Nanobody design against a DUF2947 domain-containing protein

The target is a DUF2947 domain-containing protein from Gammaproteobacteria, possibly one domain of a longer chain. Its site spans helices and loops, with aromatic side chains bordered by charged ones. The binder is a 119-residue nanobody, numbered sequentially rather than by an antibody scheme.

Target: MKYIPLSEYKHAWVFRHAELTVPAEDLEQIKPLTPTAANDLWRNNISKQGKNPDDLADDDWPMLPLSWDAKGHWQERWESDDAQMPEEIVEELNFNIGWTPETTVYYCIDSDAVIETRWDIFCRHWKNFLFFDDNTILIGRKRKQAVQFHQDGTFDIGVKGTVPSASE

Starting nanobody: QVQLAETGGGLVQPGGARTLSCAASESINNFILLGWYRQAPGKPRELVAEIASNRRALYGDSLKGRFTISRDNAANTVNLQMNNLAPEDTALYYCNAMRLYGTDPINYWGQGTQVTVSS

This is the structural model for those sequences.
């Protein structure tokens, strides 16, 4: 897997936000892919047809209702200053997904922008990840589960589907 | 050259309300973040509220519920509604706007508007 430095990611500012502090050791685990590697990952795991979550074809698995098993609310929790809210969303995600802290995850923004990190790093810094980009899809390396964080403030948890052939 | 102009400051009694408004010299849609910061005498500047172009809002500690940030595209302003004001809210309130040049954030600041809550 090939990476760009985090400082070269177009929205690296979310991880440097003064109010959402990320320790240096955690920053080392936030690894944006090169555009070529991001495109390959997106095409193999999300869609050969669509370039972003708003541009998916009707037969792409994120558009299929049967891909999704559980639903939750993320944005109200994101906006809350209640100290217990981060623990509640992490507990809900872990209950439905069951990844280990060391599980490699891909935060898929669009076909040119994918961030690789660890599951524990995403959970610890979920507010930074969810600050800006909409409708993002989270998948695990060699895992079947997926999450989509919708711009309406909800999320879906389910199972990653197969990627259809674009020309068949 | 981006210019930001704050209005709505002044003297307020405890428990009162105020709406601050920030007008930009260009479309507010040109910025990724728009926000309000404040600085009381002898204290560091602190975040009050900010809103991203995708409408996500982040508030300073314990300000959500009393303070609400919003965008008004028709008026081309970013507004801060402040309710139940207390003397500790007395400060110079600054409008802030941020956009990217490549990957580099560029921040613009207003001159500030004073809010004084009588003790």
């Amino acid at each position: 897997m090939k990476y760009i430095p985090l400082s070269e990611y177009k929205h690296a500012w979310v991880f440097r936000h003064a109010e959402l502090t990320v320790p240096a050791e955690d920053l080392e685990q936030i690894k944006p892919l090169t555009p070529t590697a991001a495109n390959d990952l997106w095409r193999n795991n999300i869609s050969k047809q669509g370039k972003n979550p708003d541009d998916l074809a009707d037969d792409d698995w994120p558009m299929l209702p049967l891909s999704w098993d559980a639903k939750g609310h993320w944005q109200e929790r994101w906006e809350s200053d209640d100290a217990q809210m981060p623990e509640e969303i992490v507990e809900e995600l872990n209950f439905n997904i069951g990844w280990t802290p060391e599980t490699t995850v891909y935060y898929c923004i669009d076909s040119d922008a994918v961030i690789e990190t660890r599951w524990d790093i995403f959970c610890r810094h979920w507010k930074n990840f969810l600050f800006f980009d909409d409708n993002t899809i989270l998948i695990g390396r060699k895992r079947k589960q997926a999450v989509q964080f919708h711009q309406d403030g909800t999320f879906d948890i389910g199972v990653k589907g197969t990627v259809p052939s674009a020309s068949e | 050259q981006v210019q930001l102009a704050e209005t709505g400051g002044g003297l307020v009694q405890p428990g009162g309300a105020r709406t601050l408004s920030c007008a930009a010299s260009e479309s507010i849609n040109n910025f990724i973040l728009l926000g309000w910061y404040r600085q009381a005498p002898g204290k560091p500047r602190e975040l009050v509220a900010e809103i991203a172009s995708n409408r996500r809002a982040l508030y300073g500690d314990s300000l959500k519920g009393r303070f609400t940030i919003s965008r008004d595209n028709a008026a081309n302003t970013v507004n801060l509604q402040m309710n139940n004001l207390a003397p500790e809210d007395t400060a110079l309130y600054y409008c802030n706007a941020m956009r990217l040049y490549g990957t580099d954030p560029i921040n613009y600041w207003g001159q500030g508007t004073q809010v004084t809550v009588s003790s």

The target presents W13, W78 and E79 on helices, and H17, W74 and the F131 to D134 stretch on loops. All structures and effects on binding come from computational prediction, not measurement. Each mutant is compared with the parent, the best design so far.

1. In the S53A+M98V mutant, predicted recognition of the target is far poorer. In the parent, S53 in CDR2 grazes target F132 and M98 in CDR3 packs against target W13. Valine may be too short to reach that ring, but the mutant has no reliable pose in which to check.

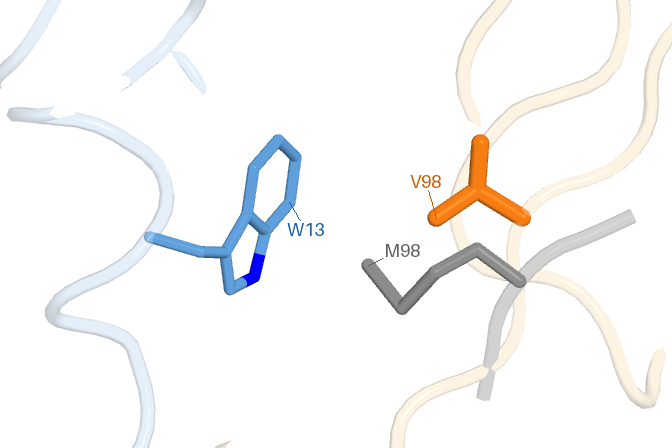
M98V near target W13, with the old side chain gray, the new one orange and target residues blue. Throughout, dashed lines are the polar contacts of just the one model drawn; only those that persist from model to model count as bonds in the text.

2. E50M+R56F+T103Y is predicted to strongly disfavor binding, and no dependable complex emerges. In the parent's CDR2, E50 hydrogen-bonds to target H17. R56 lies against target W74, W78 and F131, hydrogen-bonds to the L130 and F132 backbone and forms a salt bridge with D134. Methionine and phenylalanine cannot reproduce these polar links, while tyrosine adds bulk where CDR3 meets target E8 and K10.

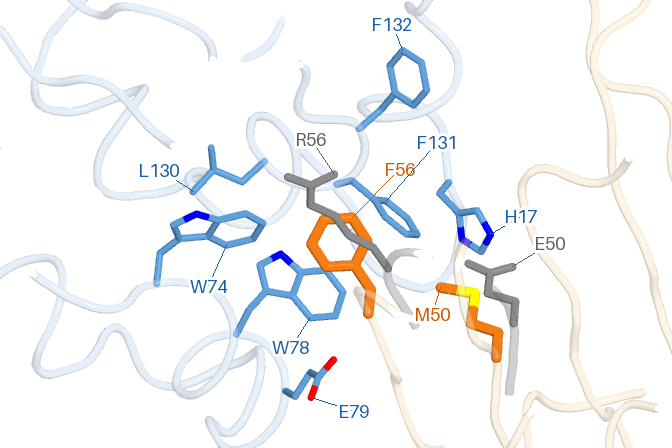
R56F and E50M with target H17, W74, W78 and F131.

3. If we introduce R56G+T103S, we expect much looser binding. The model cannot place this mutant with confidence. Serine only trims a methyl group from T103, whereas glycine removes the whole R56 side chain, making that the likelier cause.

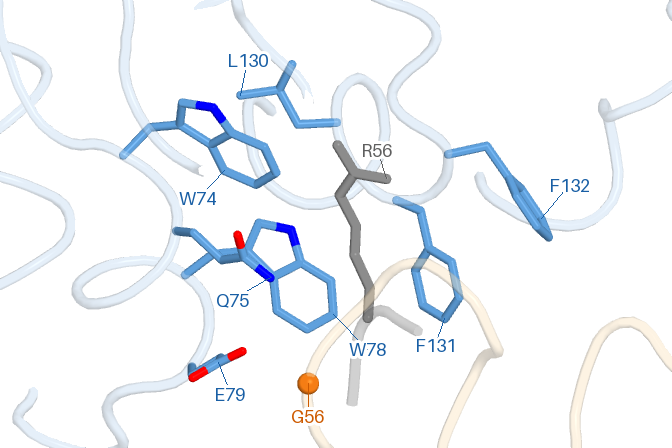
R56G with target W74, W78, L130 and F131.

4. In the I32P+N54D mutant, computed recognition is far poorer, with no trustworthy pose. The parent's I32 in CDR1 touches target W13 and F132, and N54 in CDR2 hydrogen-bonds to the target backbone at F131 and F132. Proline may distort CDR1, and aspartate trades a hydrogen-bond donor for a negative charge near target D133 and D134.

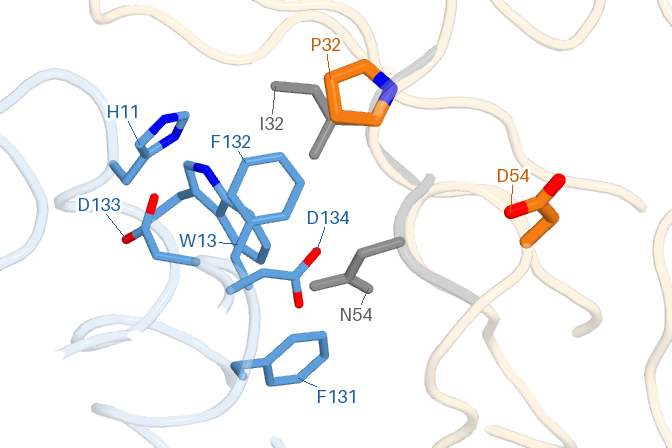
N54D and I32P, laid onto the parent's pose, with target W13, F131, F132 and D134.

5. I32V+L33I+R56V disfavors binding in the prediction. Both CDR1 positions keep their aromatic partners. V56 still touches target W74 and W78 but gives up F131, the backbone hydrogen bonds and the D134 salt bridge, and binder N54 loses F132. New hydrogen bonds from binder R55 and A57 do not compensate, suggesting that position 56 needs more than hydrophobic contact.

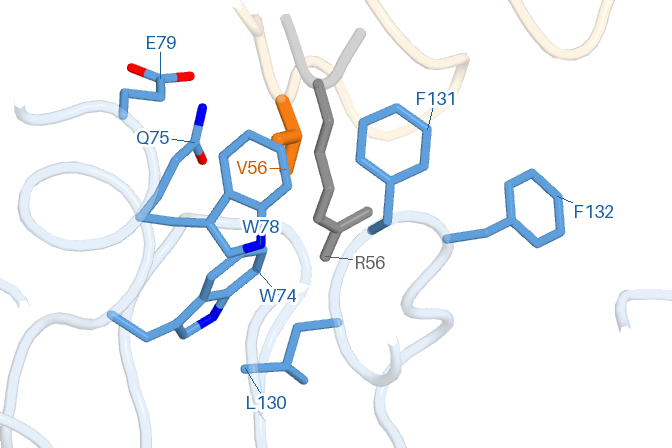
R56V with target W74, W78, L130 and F131.

6. With N54F+L58I, we expect much looser binding, and the pose is unresolved. Phenylalanine cannot make the side-chain hydrogen bonds of N54. Isoleucine branches closer to the backbone than L58 in CDR2 and may fit less well against target L20 and W78.

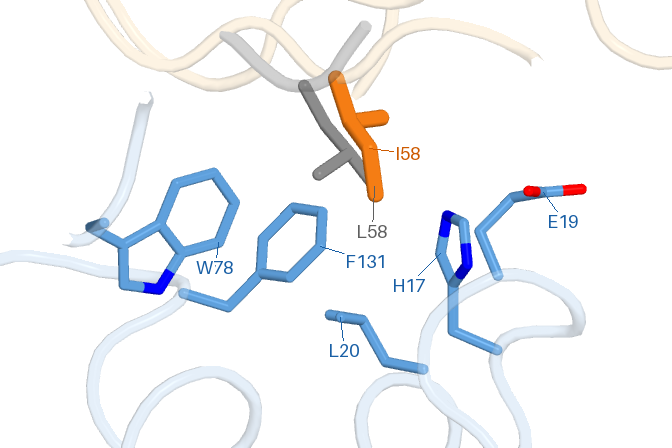
L58I with target H17, L20 and W78.

7. In the I32V+N54R+A57T mutant, modelled recognition is poorer. V32 keeps target W13 and F132, and T57, like alanine, only brushes target W78 and E79. R54 finds no stable partner, and binder R56 loses its bond to the target F132 backbone. This points to position 54, although binder R55 gains a bond to target Q75.

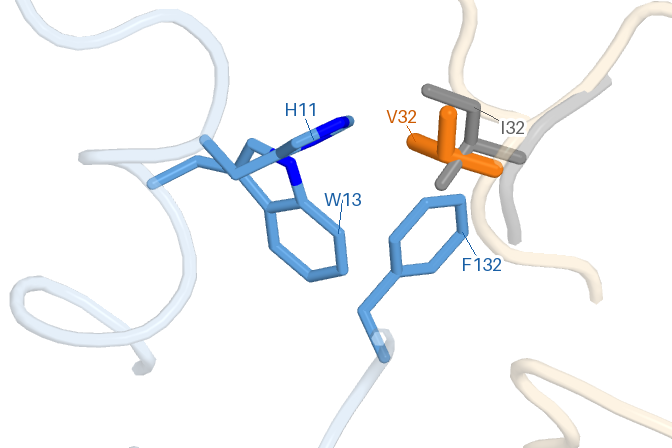
I32V with target H11, W13 and F132.

8. I32Q+N54Y is predicted to strongly disfavor binding and gives no convincing complex. Glutamine brings a polar group toward target W13 and F132, while tyrosine puts a large ring where the compact N54 meets the target backbone. Their effects cannot be separated.

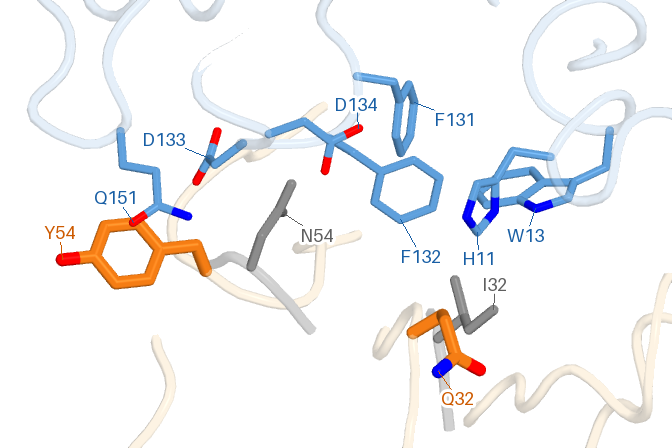
N54Y and I32Q with target W13, F131, F132 and D134.

9. If we introduce I32N+L33P+T103P, the model gives much looser binding and no settled pose. Both CDR1 side chains that cover target W13 are replaced, and proline may also strain that loop. These changes could mask any effect of P103 beside target E8 and K10.

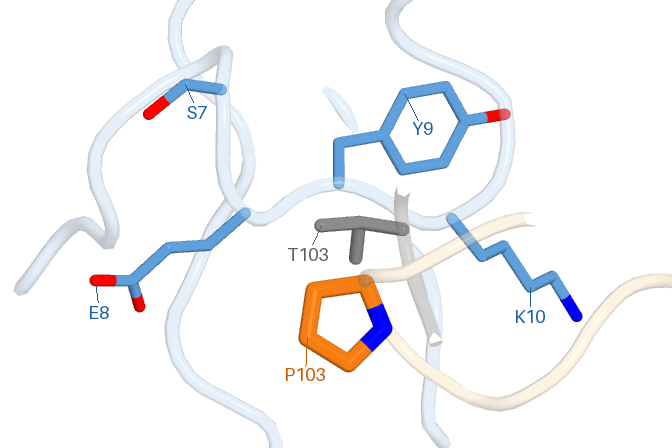
T103P with target S7, E8, Y9 and K10.

10. In the S53P+L58I mutant, predicted recognition is far poorer, again without a reliable pose. S53 hardly contacts the target, but proline could bend the CDR2 turn that positions N54 and R56. L58I has now appeared in two much weaker predictions, never alone.

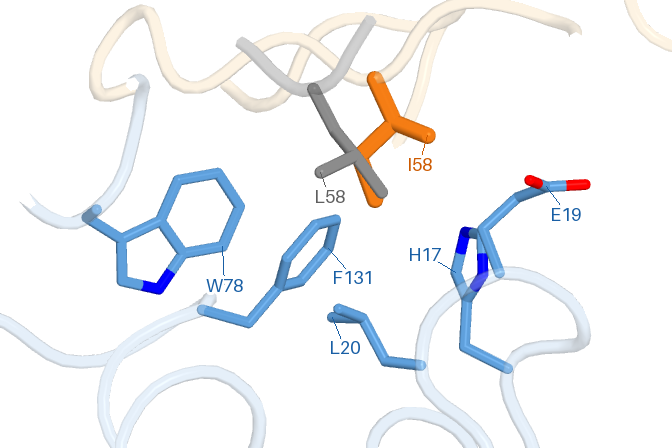
L58I with target E19, L20, W78 and F131.

11. E50Q+L100W+P105W disfavors computed binding. Q50 keeps the hydrogen bond to target H17 but not the packing. In CDR3, W100 adds target R16 to its W13 contact, and W105 touches W13 and bonds to the R16 backbone. However, binder I32, N54 and K64 lose contacts with target F132, F131 and E79, respectively. The larger rings may gain locally while unsettling the rest.

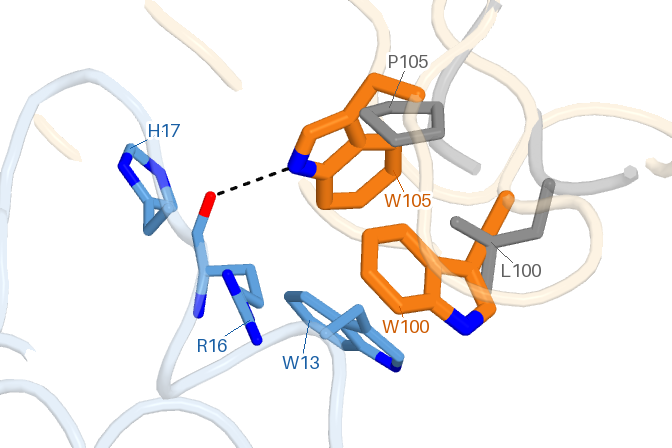
L100W and P105W with target W13, R16 and H17, the parent laid onto the mutant's pose.

12. With N54Y+A57R+L58F, we expect much looser binding, and the binder is not confidently placed. Three CDR2 side chains grow at once along target L20, W78, E79 and F132. Losing the N54 hydrogen bonds is a plausible cause, so little can be concluded about the other two mutations.

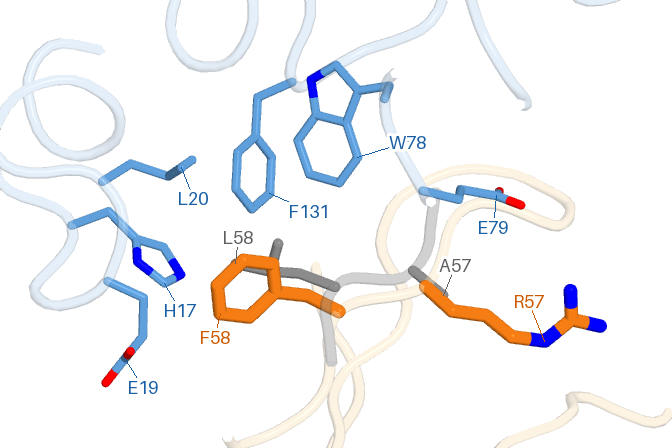
L58F and A57R with target H17, L20, W78 and E79.

13. In the N54L+L100Y mutant, modelled recognition is far poorer, with no dependable pose. Leucine is close to asparagine in size but lacks its amide, which suggests that size alone is not enough at position 54. Tyrosine may also crowd target W13, where L100 rests.

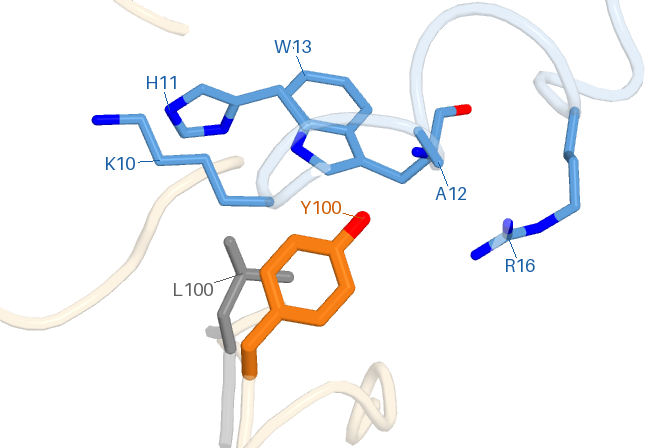
L100Y, laid onto the parent's pose, with target H11, W13 and R16.

14. L33I+A52T+N107W is predicted to favor binding, and this mutant becomes the parent. I33 keeps target W13 and F131. In CDR2, T52 packs against target F131, which alanine only grazed, perhaps filling a small gap. Binder N54 exchanges its bond to the target F131 backbone for one to D134, while R56 and A57 gain bonds to target D133 and E79. W107 in CDR3 has no consistent contact, leaving its role unexplained.

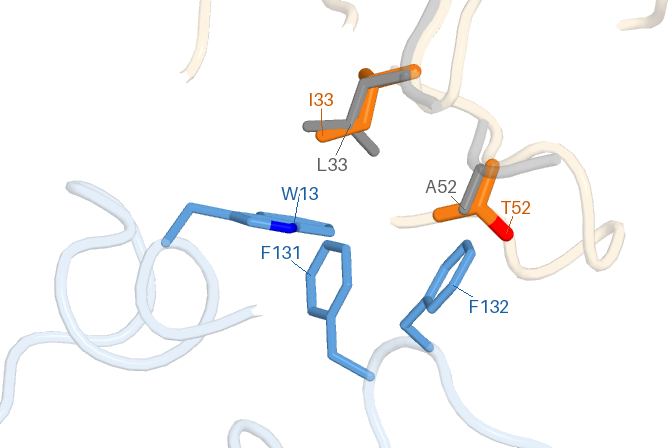
L33I and A52T with target W13, F131 and F132.

15. If we introduce R56G+L58M, we expect much looser binding, with no credible pose. Methionine could still offer target W78 a hydrophobic contact, but glycine erases the R56 network, now including target D133. The improved parent appears to depend on this arginine too.

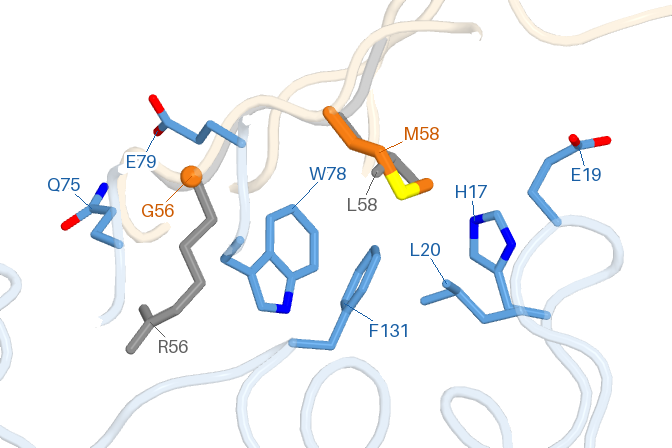
R56G and L58M with target L20, W78, E79 and F131.

16. In the I32E+L58F mutant, predicted recognition is better, and both mutations carry forward. L58 touched only target W78 in this parent, whereas F58 reaches H17, E19, L20 and W78, so a broad ring seems to suit this patch. E32 keeps target F132 but leaves W13. Binder T52 gains F132, and framework K64 shifts its bond from target E79 to D81. F58 is the likelier contributor, suggesting that its companions were the problem in mutant 12.

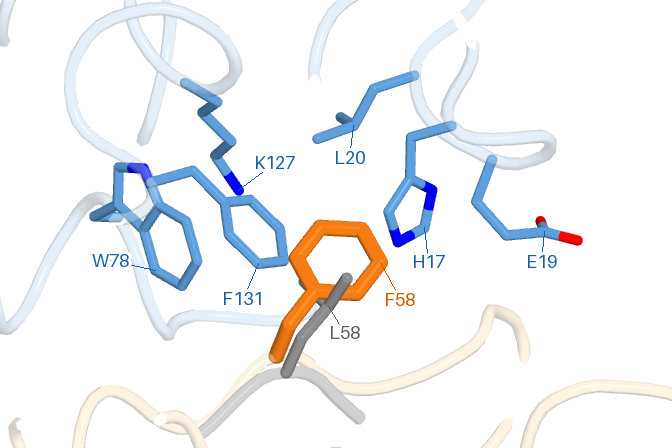
L58F with target H17, E19, L20 and W78.

17. I33L+T103P favors binding in the prediction and is kept. Restoring leucine retains target W13 and F131 but drops a contact with F132, which binder M98 and L100 now touch. T103 bonded to the target S7 backbone and touched E8 and K10. P103 instead packs on S7 and E8, its backbone bonds to target R16, and binder D104 forms a salt bridge with R16. Proline may hold CDR3 in a suitable shape, a benefit possibly hidden in mutant 9.

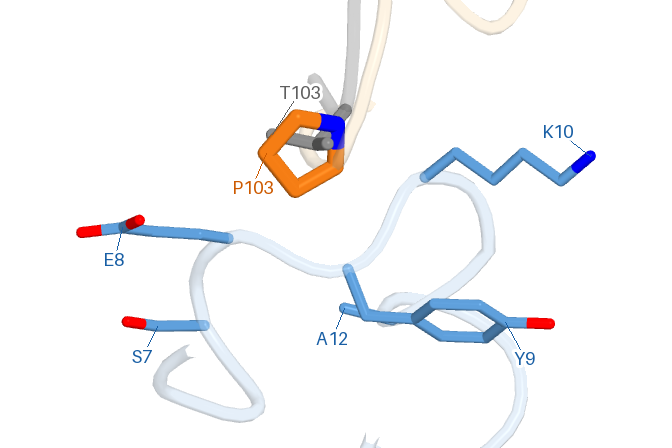
T103P with target S7, E8, K10 and A12.

Mutant 17 is the best design overall, carrying I32E+A52T+L58F+T103P+N107W relative to the start. Its predicted binding is far better than the starting nanobody's, and its interface is modelled with confidence.

Final nanobody: QVQLAETGGGLVQPGGARTLSCAASESINNFELLGWYRQAPGKPRELVAEITSNRRAFYGDSLKGRFTISRDNAANTVNLQMNNLAPEDTALYYCNAMRLYGPDPIWYWGQGTQVTVSS

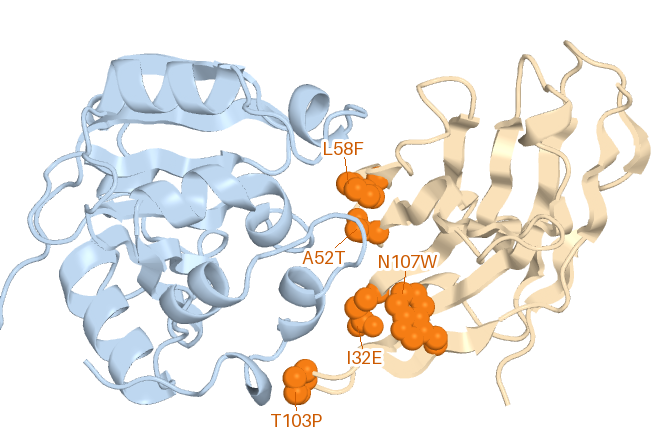
The final complex, with the target pale blue, the binder pale orange and side chains that differ from the start as orange spheres.

The predictions favor an interface built around CDR2. Binder R56 combines a long side chain against target W74, W78 and F131 with a charged tip that bonds to the backbone and D134. The small amide of N54 also reaches D134. Every mutant replacing either residue is predicted to bind worse, although none changes it alone. Nearby, the favored design has threonine at 52 against target F131 and F132, an aromatic ring at 58 against H17, L20 and W78, and a hydrogen-bonding partner for H17 at 50.

Around target W13 and F132, the predictions favor hydrophobic cover from binder L33, M98, L100, P105 and, in the final model, W107. Position 32 tolerates glutamate. Proline at 103 and an acid at 104 suit the target helix surface around S7, E8 and R16. The predictions discourage replacing N54 or R56 and, less certainly, prolines at 32, 33 or 53, isoleucine at 58 and large rings at 100. Framework D61 remains close to target E19, a like-charge pairing that no mutant tests.